# Mutating a nanobody against a Kofleriaceae MGMT family protein

An exposed glycine sits just past the end of a helix in the target, an MGMT family protein from a Kofleriaceae bacterium. With no side chain, it offers a binder only its backbone. The helix before it carries an arginine and an aspartate, and the loop after it is rich in valine and leucine.

Target sequence: MAKTAIAKRDQAPPPRVEVITVAEPGAPVGRRLIASPLAVERIIRAVPEGRVVTTSALCAALARDHRADYTCPSTTATFLDIVAEAAEEDRAAGRGPVAPYWRVVRDDGALLDTLPGGVTAQARALDREGVVVLRLGATPRVTEVDHFAWSPPPAARRPARQHRR

Starting nanobody: QVQLVESGGGLVQAGGSLRLSCAASGRTFSIYNMAWFRQAPGKEREFVAAVLRSGNTAYADSVKGRFTISRDNAKNTVFLQMNSLKPEDTAVYYCAADKEEFILTGDSDSVYWGQGTQVTVSS

The two are predicted to dock like this:
């Protein structure tokens, strides 16, 4: 039997930081976070109604909260897809409030066609929260994205150990 | 299901001001997201400003700080106050209402359009 999205989210390995010593395209020298669906979900649940978080702000908050320099955007998008599917499983089972994954947008405000129900479902959810979404081309986009954007605050309560083995 | 009539366009010198009005008739105005779009000759129709049924507003970057959109649900009217006008603002301005969608579109059959009002800004 195939795993549920809830199982994929809950059973994923915990976040870890790896040190990149030789730069490659998309992987600069530094501390790279390998996040998790639960780490992504935690930040998403903090996004207020009527606000959005951009992909870059999400990656930056993940990296900061785990004392890394960056995390891979494409891997973060994969974790977001798991979180979104798990939220729909929770909704179907009558569990709530579900993780508000529709509040994640691209840096230019473009909606994410990989989320459950596609860009139409995401736009409807954002409209219910008073976020202005326009479709003037192929991809719907949050207009004035800086106005609606929310910056995740630092996770100040648990300082990371500086370096461990 | 809703008819939109724009007014208030005209000729104005750069730096001047105009106030556009859009009167709606037909169905209950308060359930629509309302917007202004504009189209200059030879260009695609572009978004100017929106006011949602929630009261929230949004503006195109090119007009932010100079234009103000507002709505009066009791009078079924949307306004666009245009200040510090530039020659680049010259266009036909269209009022739009989005009857069933939360996404405002320039070309969708789900959007009611007015016939437009010409705004010309001379240098």
């Amino acid at each position: 039997m195939a795993k549920t999205a809830i199982a994929k989210r809950d059973q994923a390995p915990p976040p870890r930081v790896e040190v990149i010593t030789v730069a490659e395209p998309g992987a600069p020298v530094g501390r790279r976070l390998i996040a998790s669906p639960l780490a992504v979900e935690r930040i998403i649940r903090a996004v207020p109604e009527g606000r959005v978080v951009t992909t870059s702000a999400l990656c930056a908050a993940l990296a900061r909260d785990h004392r890394a320099d960056y995390t891979c955007p494409s891997t973060t998008a994969t974790f977001l897809d798991i979180v979104a599917e798990a939220a729909e499983e929770d909704r179907a089972a009558g569990r709530g409030p579900v993780a508000p994954y529709w509040r994640v947008v691209r840096d230019d405000g473009a909606l994410l066609d990989t989320l459950p129900g596609g860009v139409t479902a995401q736009a409807r959810a954002l409209d219910r929260e008073g976020v202005v979404v326009l479709r003037l081309g192929a991809t719907p986009r949050v207009t004035e994205v800086d106005h609606f954007a929310w910056s995740p605050p630092p996770a100040a309560r648990r300082p990371a150990r500086q370096h461990r083995r | 299901q809703v008819q939109l009539v724009e007014s208030g366009g005209g000729l104005v010198q750069a730096g001047g001001s105009l106030r556009l009005s859009c009167a709606a008739s037909g169905r209950t105005f308060s359930i629509y997201n309302m917007a202004w779009f504009r189209q200059a000759p030879g260009k695609e129709r572009e978004f100017v400003a929106a006011v949602l049924r929630s009261g929230n507003t949004a503006y195109a970057d090119s007009v932010k700080g100079r234009f103000t959109i507002s709505r009066d649900n009791a009078k079924n009217t949307v306004f666009l106050q245009m200040n510090s006008l530039k020659p680049e603002d010259t266009a036909v301005y269209y009022c739009a209402a989005d009857k069933e969608e939360f996404i405002l579109t320039g070309d969708s059959d789900s959007v009611y359009w007015g016939q437009g009002t010409q705004v010309t800004v001379s240098s």

The structures and effects here are computational: a prediction, not an assay, decides each outcome. Numbering runs sequentially along each chain, with no antibody scheme.

The glycine is target G130, and the nanobody's CDR2 lies over it and nearby V132. CDR3 reaches from the target helix (T120, A123, R124, D127) to the loop at V133–R135, while framework residues meet target L134, L136, T143 and E144. Every mutation is in the binder, and each step starts from the best design so far.

## Step 1: L52D

The sequence containing L52D is predicted to bind the target much more loosely. In the starting design, CDR2 residue L52 rests against target G130 and V132, whereas the variant cannot be placed on the target with confidence. Aspartate probably pays heavily for burying a charge beside a valine and close to the target's acidic D127.

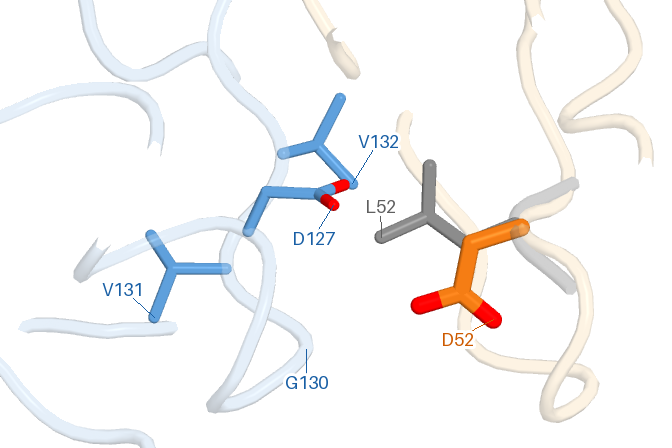
L52D laid onto the earlier pose near target D127, G130 and V132, with the old side chain gray, the new one orange and target residues blue. Here and below, any dashes link polar atoms that lie close in one sampled model; the discussion ignores those that don't recur across predictions.

## Step 2: A58L

A58L, applied to the starting binder, yields a far looser predicted binder. The methyl group of A58, in CDR2, fits against target V132 and E144, and with leucine no reliable complex emerges. The space may simply be too shallow for a larger side chain.

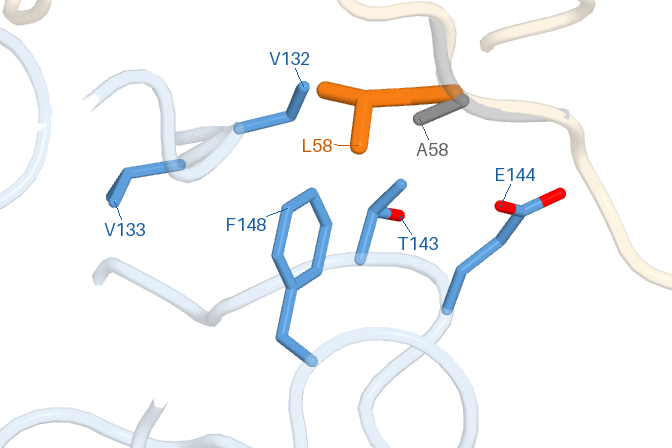
A58L laid onto the earlier pose, with target V132, T143, E144 and F148.

## Step 3: L52G

According to the prediction, the L52G variant binds worse than the best design so far. Glycine removes the side chain that covers target G130 and V132, and the binding mode becomes uncertain. The loss is smaller than with aspartate, suggesting that a gap costs less here than a negative charge.

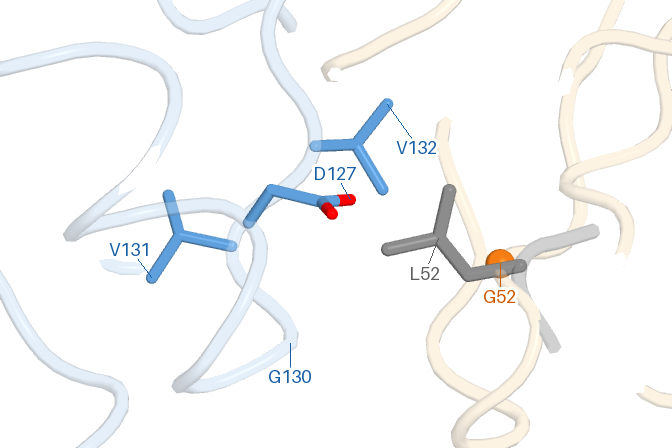
L52G beside target D127, G130, V131 and V132.

## Step 4: F102H

The predicted change in binding for F102H is a decrease. F102, in CDR3, lies across the target helix, touching T120, A123, R124 and D127. The histidine variant has no dependable placement. Its ring is smaller and more polar, and likely covers the helix's nonpolar atoms less well.

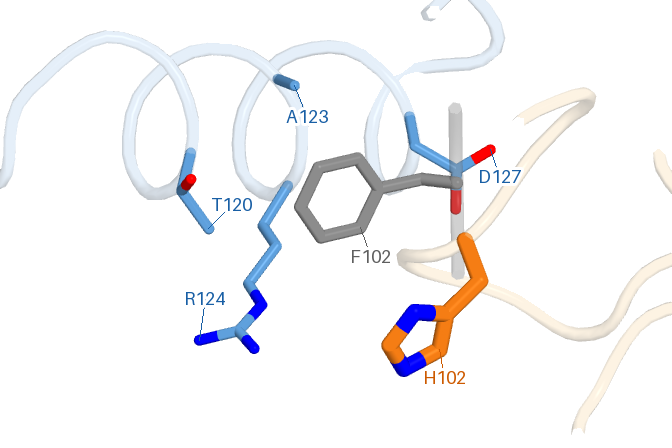
F102H at target helix residues T120, A123, R124 and D127.

## Step 5: A50N/F102S/G106F

The sequence containing A50N/F102S/G106F is modelled as binding much more loosely. Beforehand, A50 in CDR2 only grazes target V132, G106 in CDR3 only grazes target R135, and F102 covers the helix. Afterwards the complex is too uncertain to read. Losing the ring at 102 is a plausible cause, but so is the added bulk at 50 or 106.

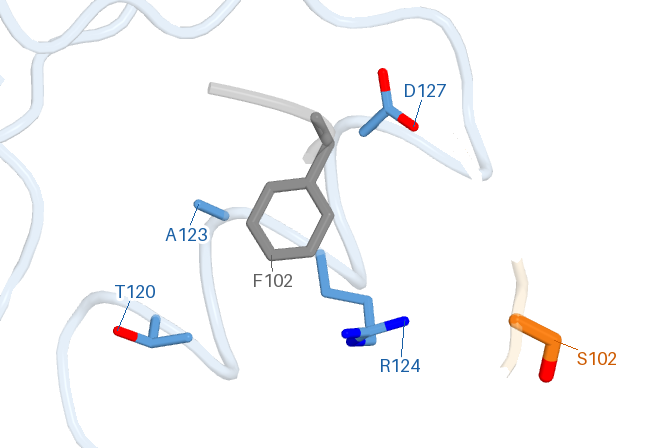
F102S laid onto the earlier pose, with target T120, A123, R124 and D127.

## Step 6: S54R/N56F/Y59F

Applied together, S54R/N56F/Y59F yield a looser predicted binder. All three are in CDR2: S54 brushes target G130, N56 hydrogen-bonds to the G130 backbone, and Y59 makes a backbone hydrogen bond to target E144. The variant's position on the target is unresolved. Phenylalanine can keep a backbone bond at 59 but cannot replace the amide at 56, though this step does not separate the effects.

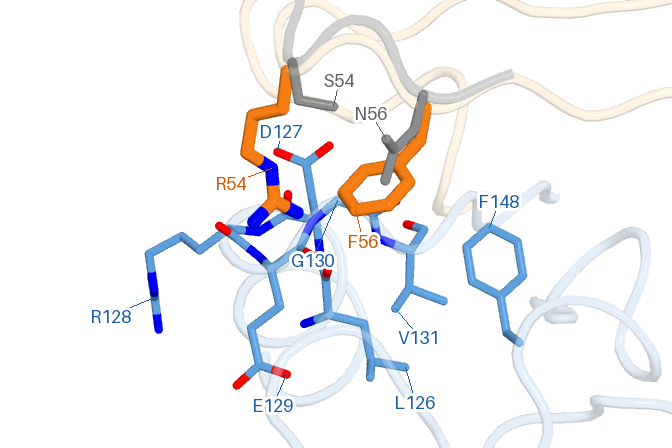
N56F and S54R laid onto the earlier pose, near target D127, R128, E129, G130 and F148.

## Step 7: N56F

According to the prediction, N56F alone binds far worse than the best design so far. The amide that bonds to the target's G130 backbone is gone, and no trustworthy pose remains. Position 56 appears to need a compact polar group. The contacts do not explain why this mutation fares worse alone than in step 6.

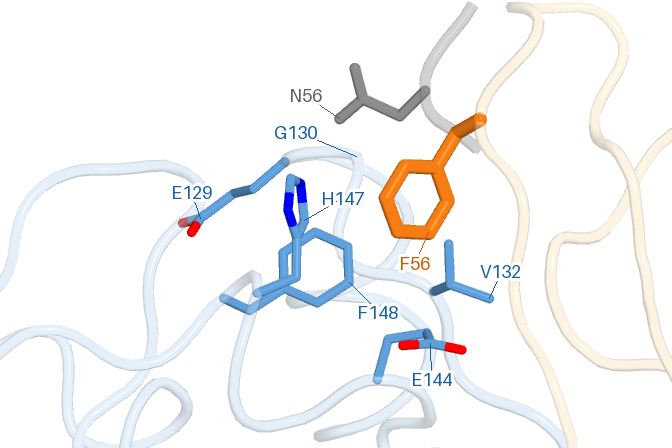
N56F among target E129, G130, V132, E144, H147 and F148.

## Step 8: F102D

For F102D, the computed change in binding is a large decrease. The ring's contacts from target T120 to D127 give way to an ill-defined complex. Aspartate might in principle pair with target R124, but it offers little nonpolar surface and brings a like charge toward D127. That may be why it costs more than histidine.

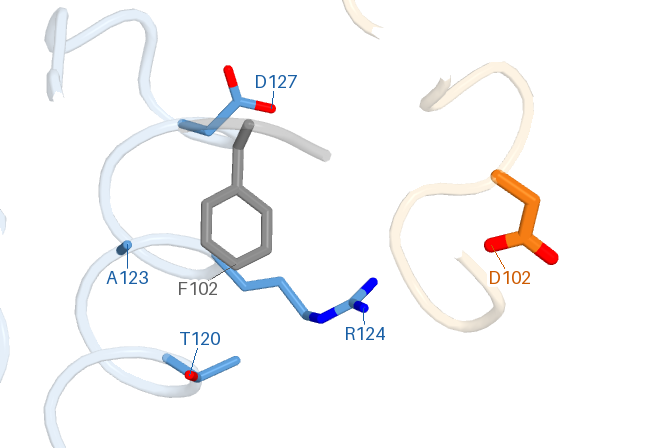
F102D laid onto the earlier pose, with target T120, A123, R124 and D127.

## Step 9: A58P

The sequence containing A58P is expected to bind much more loosely. Alanine's fit against target V132 and E144 is again replaced by an uncertain arrangement. Proline adds bulk, as leucine does, and also constrains the backbone next to Y59's bond with E144. Both results suggest a tight spot suited to a small, ordinary residue.

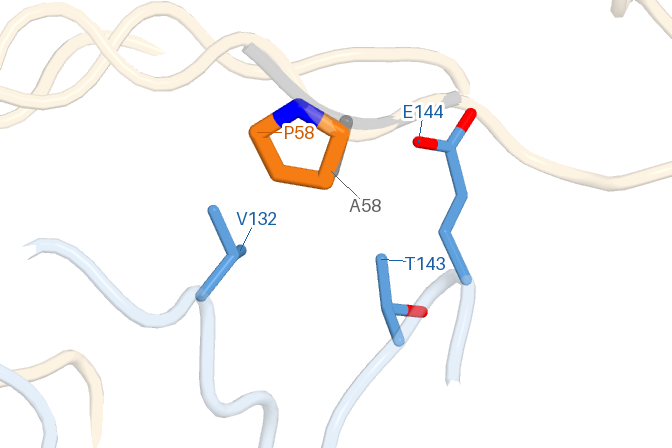
A58P laid onto the earlier pose, with target V132, T143 and E144.

## Step 10: L52N

L52N, applied to the starting binder, yields a tighter predicted binder and becomes the best design so far. Leucine only leans on target G130 and V132, while asparagine keeps the V132 contact and adds a hydrogen bond to the G130 backbone. Elsewhere, binder E101 gains a salt bridge with target R124.

The neutral amide seems to suit both the exposed backbone and the valine. Leucine cannot donate a hydrogen bond from its side chain, glycine has no side chain, and aspartate has a similar shape but is charged and normally only accepts such bonds.

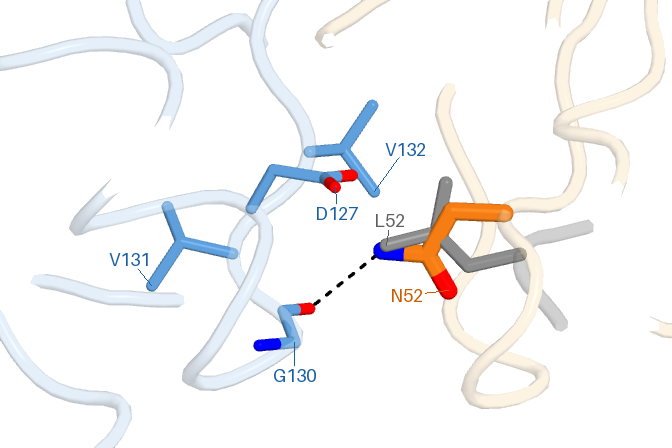
L52N beside target D127, G130, V131 and V132.

## Step 11: S108D

According to the prediction, the S108D variant binds better than the L52N design, so the mutation is carried forward. Neither serine nor aspartate at this CDR3 position touches the target consistently, and the contacts do not explain the gain. An effect on loop shape or overall charge is possible.

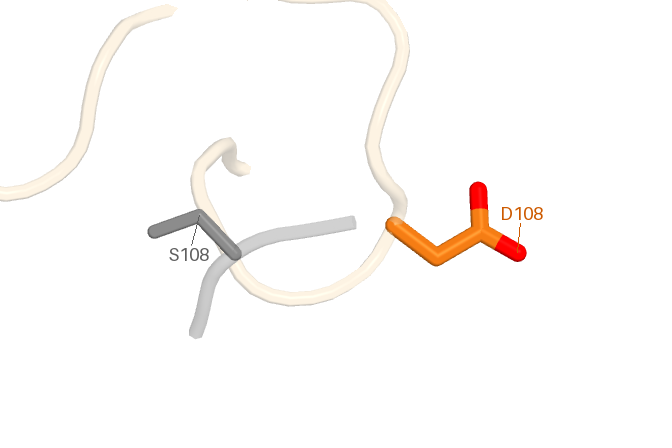
S108D, with the old binder laid onto the new pose and no target residue close enough to draw.

## Step 12: F29S

The predicted change for F29S is a large decrease in binding. F29, in CDR1, makes no lasting contact with the target, yet the serine variant cannot be positioned reliably. A phenylalanine here commonly tucks into the nanobody's own core, so the loss may reflect poorer support for the binding loops.

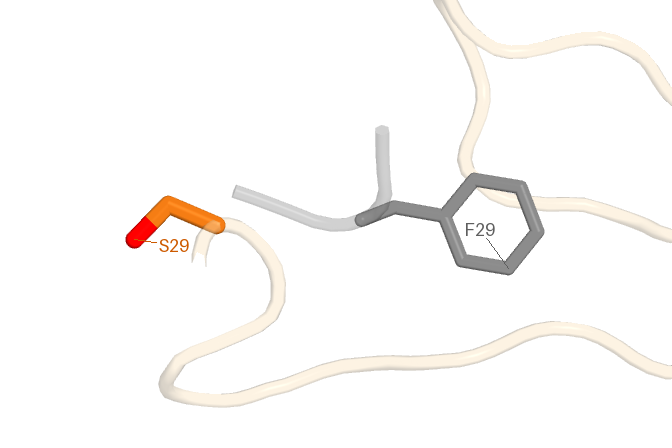
F29S laid onto the earlier pose, with no target residue close enough to draw.

## Step 13: N52L/N56R/G106R

The sequence containing N52L/N56R/G106R is computed to bind much more loosely. In the best design so far, N52 and N56 both hydrogen-bond to the target's G130 backbone, N52 also touching target V132 and N56 target F148. G106 has no persistent contact. The variant loses both amides and has no well-defined pose. That loss is a likely contributor, but the bulk and charge of the arginines could also matter.

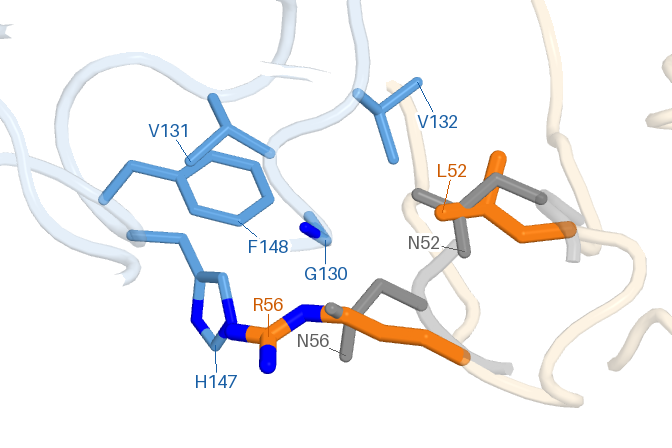
N56R and N52L near target G130, V131, V132, H147 and F148.

## Step 14: N33I/D98S/S110G

Applied together, N33I/D98S/S110G yield a tighter predicted binder, and all three join L52N and S108D in the best design so far. In CDR1, N33 gives up its hydrogen bond to target D127, and I33 makes no regular contact in its place. CDR3 positions 98 and 110 make none before or after.

The new interaction is elsewhere, a hydrogen bond between the backbones of binder G106 and target R135. The mutations may let CDR3 settle more closely along the target loop, though none can be credited individually. The N33 bond is dispensable, at least in this combination.

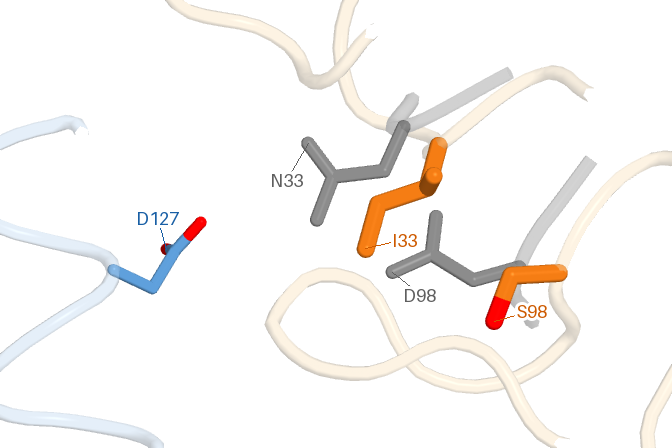
N33I and D98S, with target D127.

## Step 15: F102V

According to the prediction, the F102V variant binds worse than the best design so far. Phenylalanine spans target T120, A123, R124 and D127, while valine leaves the helix and touches target R135 instead. Together with the histidine and aspartate results, this suggests that the helix needs a broad nonpolar side chain, and that hydrophobicity alone is not enough.

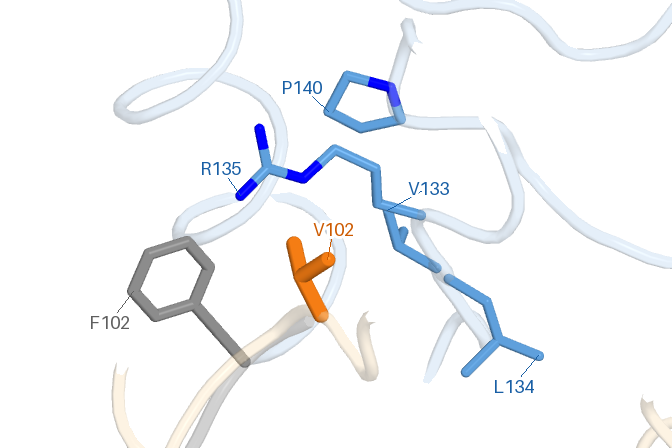
F102V, with the old binder laid onto the new pose, near target V133, L134, R135 and P140.

## Step 16: N52L

For N52L, the modelled change in binding is a large decrease. Restoring leucine removes the hydrogen bond from position 52 to the target's G130 backbone, and the complex can no longer be placed with any certainty. This agrees with step 10 and indicates that the asparagine still matters after the later mutations.

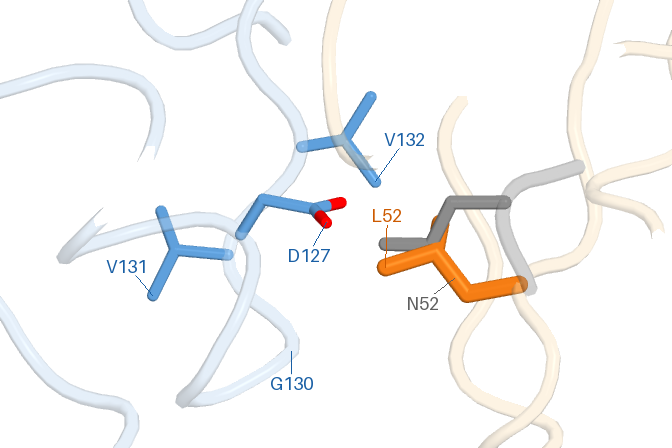
N52L beside target D127, G130, V131 and V132.

## The final design

The best design overall comes from step 14 and carries N33I/L52N/D98S/S108D/S110G. It is predicted to bind far better than the start, with a confidently modelled interface.

Final sequence: QVQLVESGGGLVQAGGSLRLSCAASGRTFSIYIMAWFRQAPGKEREFVAAVNRSGNTAYADSVKGRFTISRDNAKNTVFLQMNSLKPEDTAVYYCAASKEEFILTGDDDGVYWGQGTQVTVSS

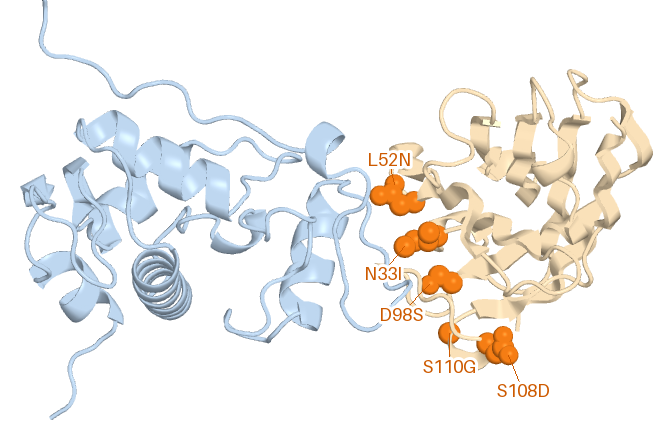
The whole final complex, with the target pale blue, the binder pale orange and the side chains that differ from the start as orange spheres.

## What this target wants from a binder

The predictions favor compact, neutral amides at binder positions 52 and 56, both hydrogen-bonding to the backbone of target G130. They favor alanine at 58, against target V132 and E144, and phenylalanine at 102, across the target helix.

Other contacts in the final model are not tested individually. Binder R53 forms a salt bridge with target D127, and binder Y59 and K64 meet target E144. Binder I103 through G106 follow the target loop, with L104 and G106 bonding backbone to backbone with R135. Binder F37, F47 and A50 together cover target L134 and L136.

The predictions disfavor aspartate, glycine or leucine at 52, phenylalanine at 56, leucine or proline at 58, and smaller or more polar residues at 102. Positions without direct contact count too: the favored design keeps F29 and carries D108, along with I33, S98 and G110 as a group.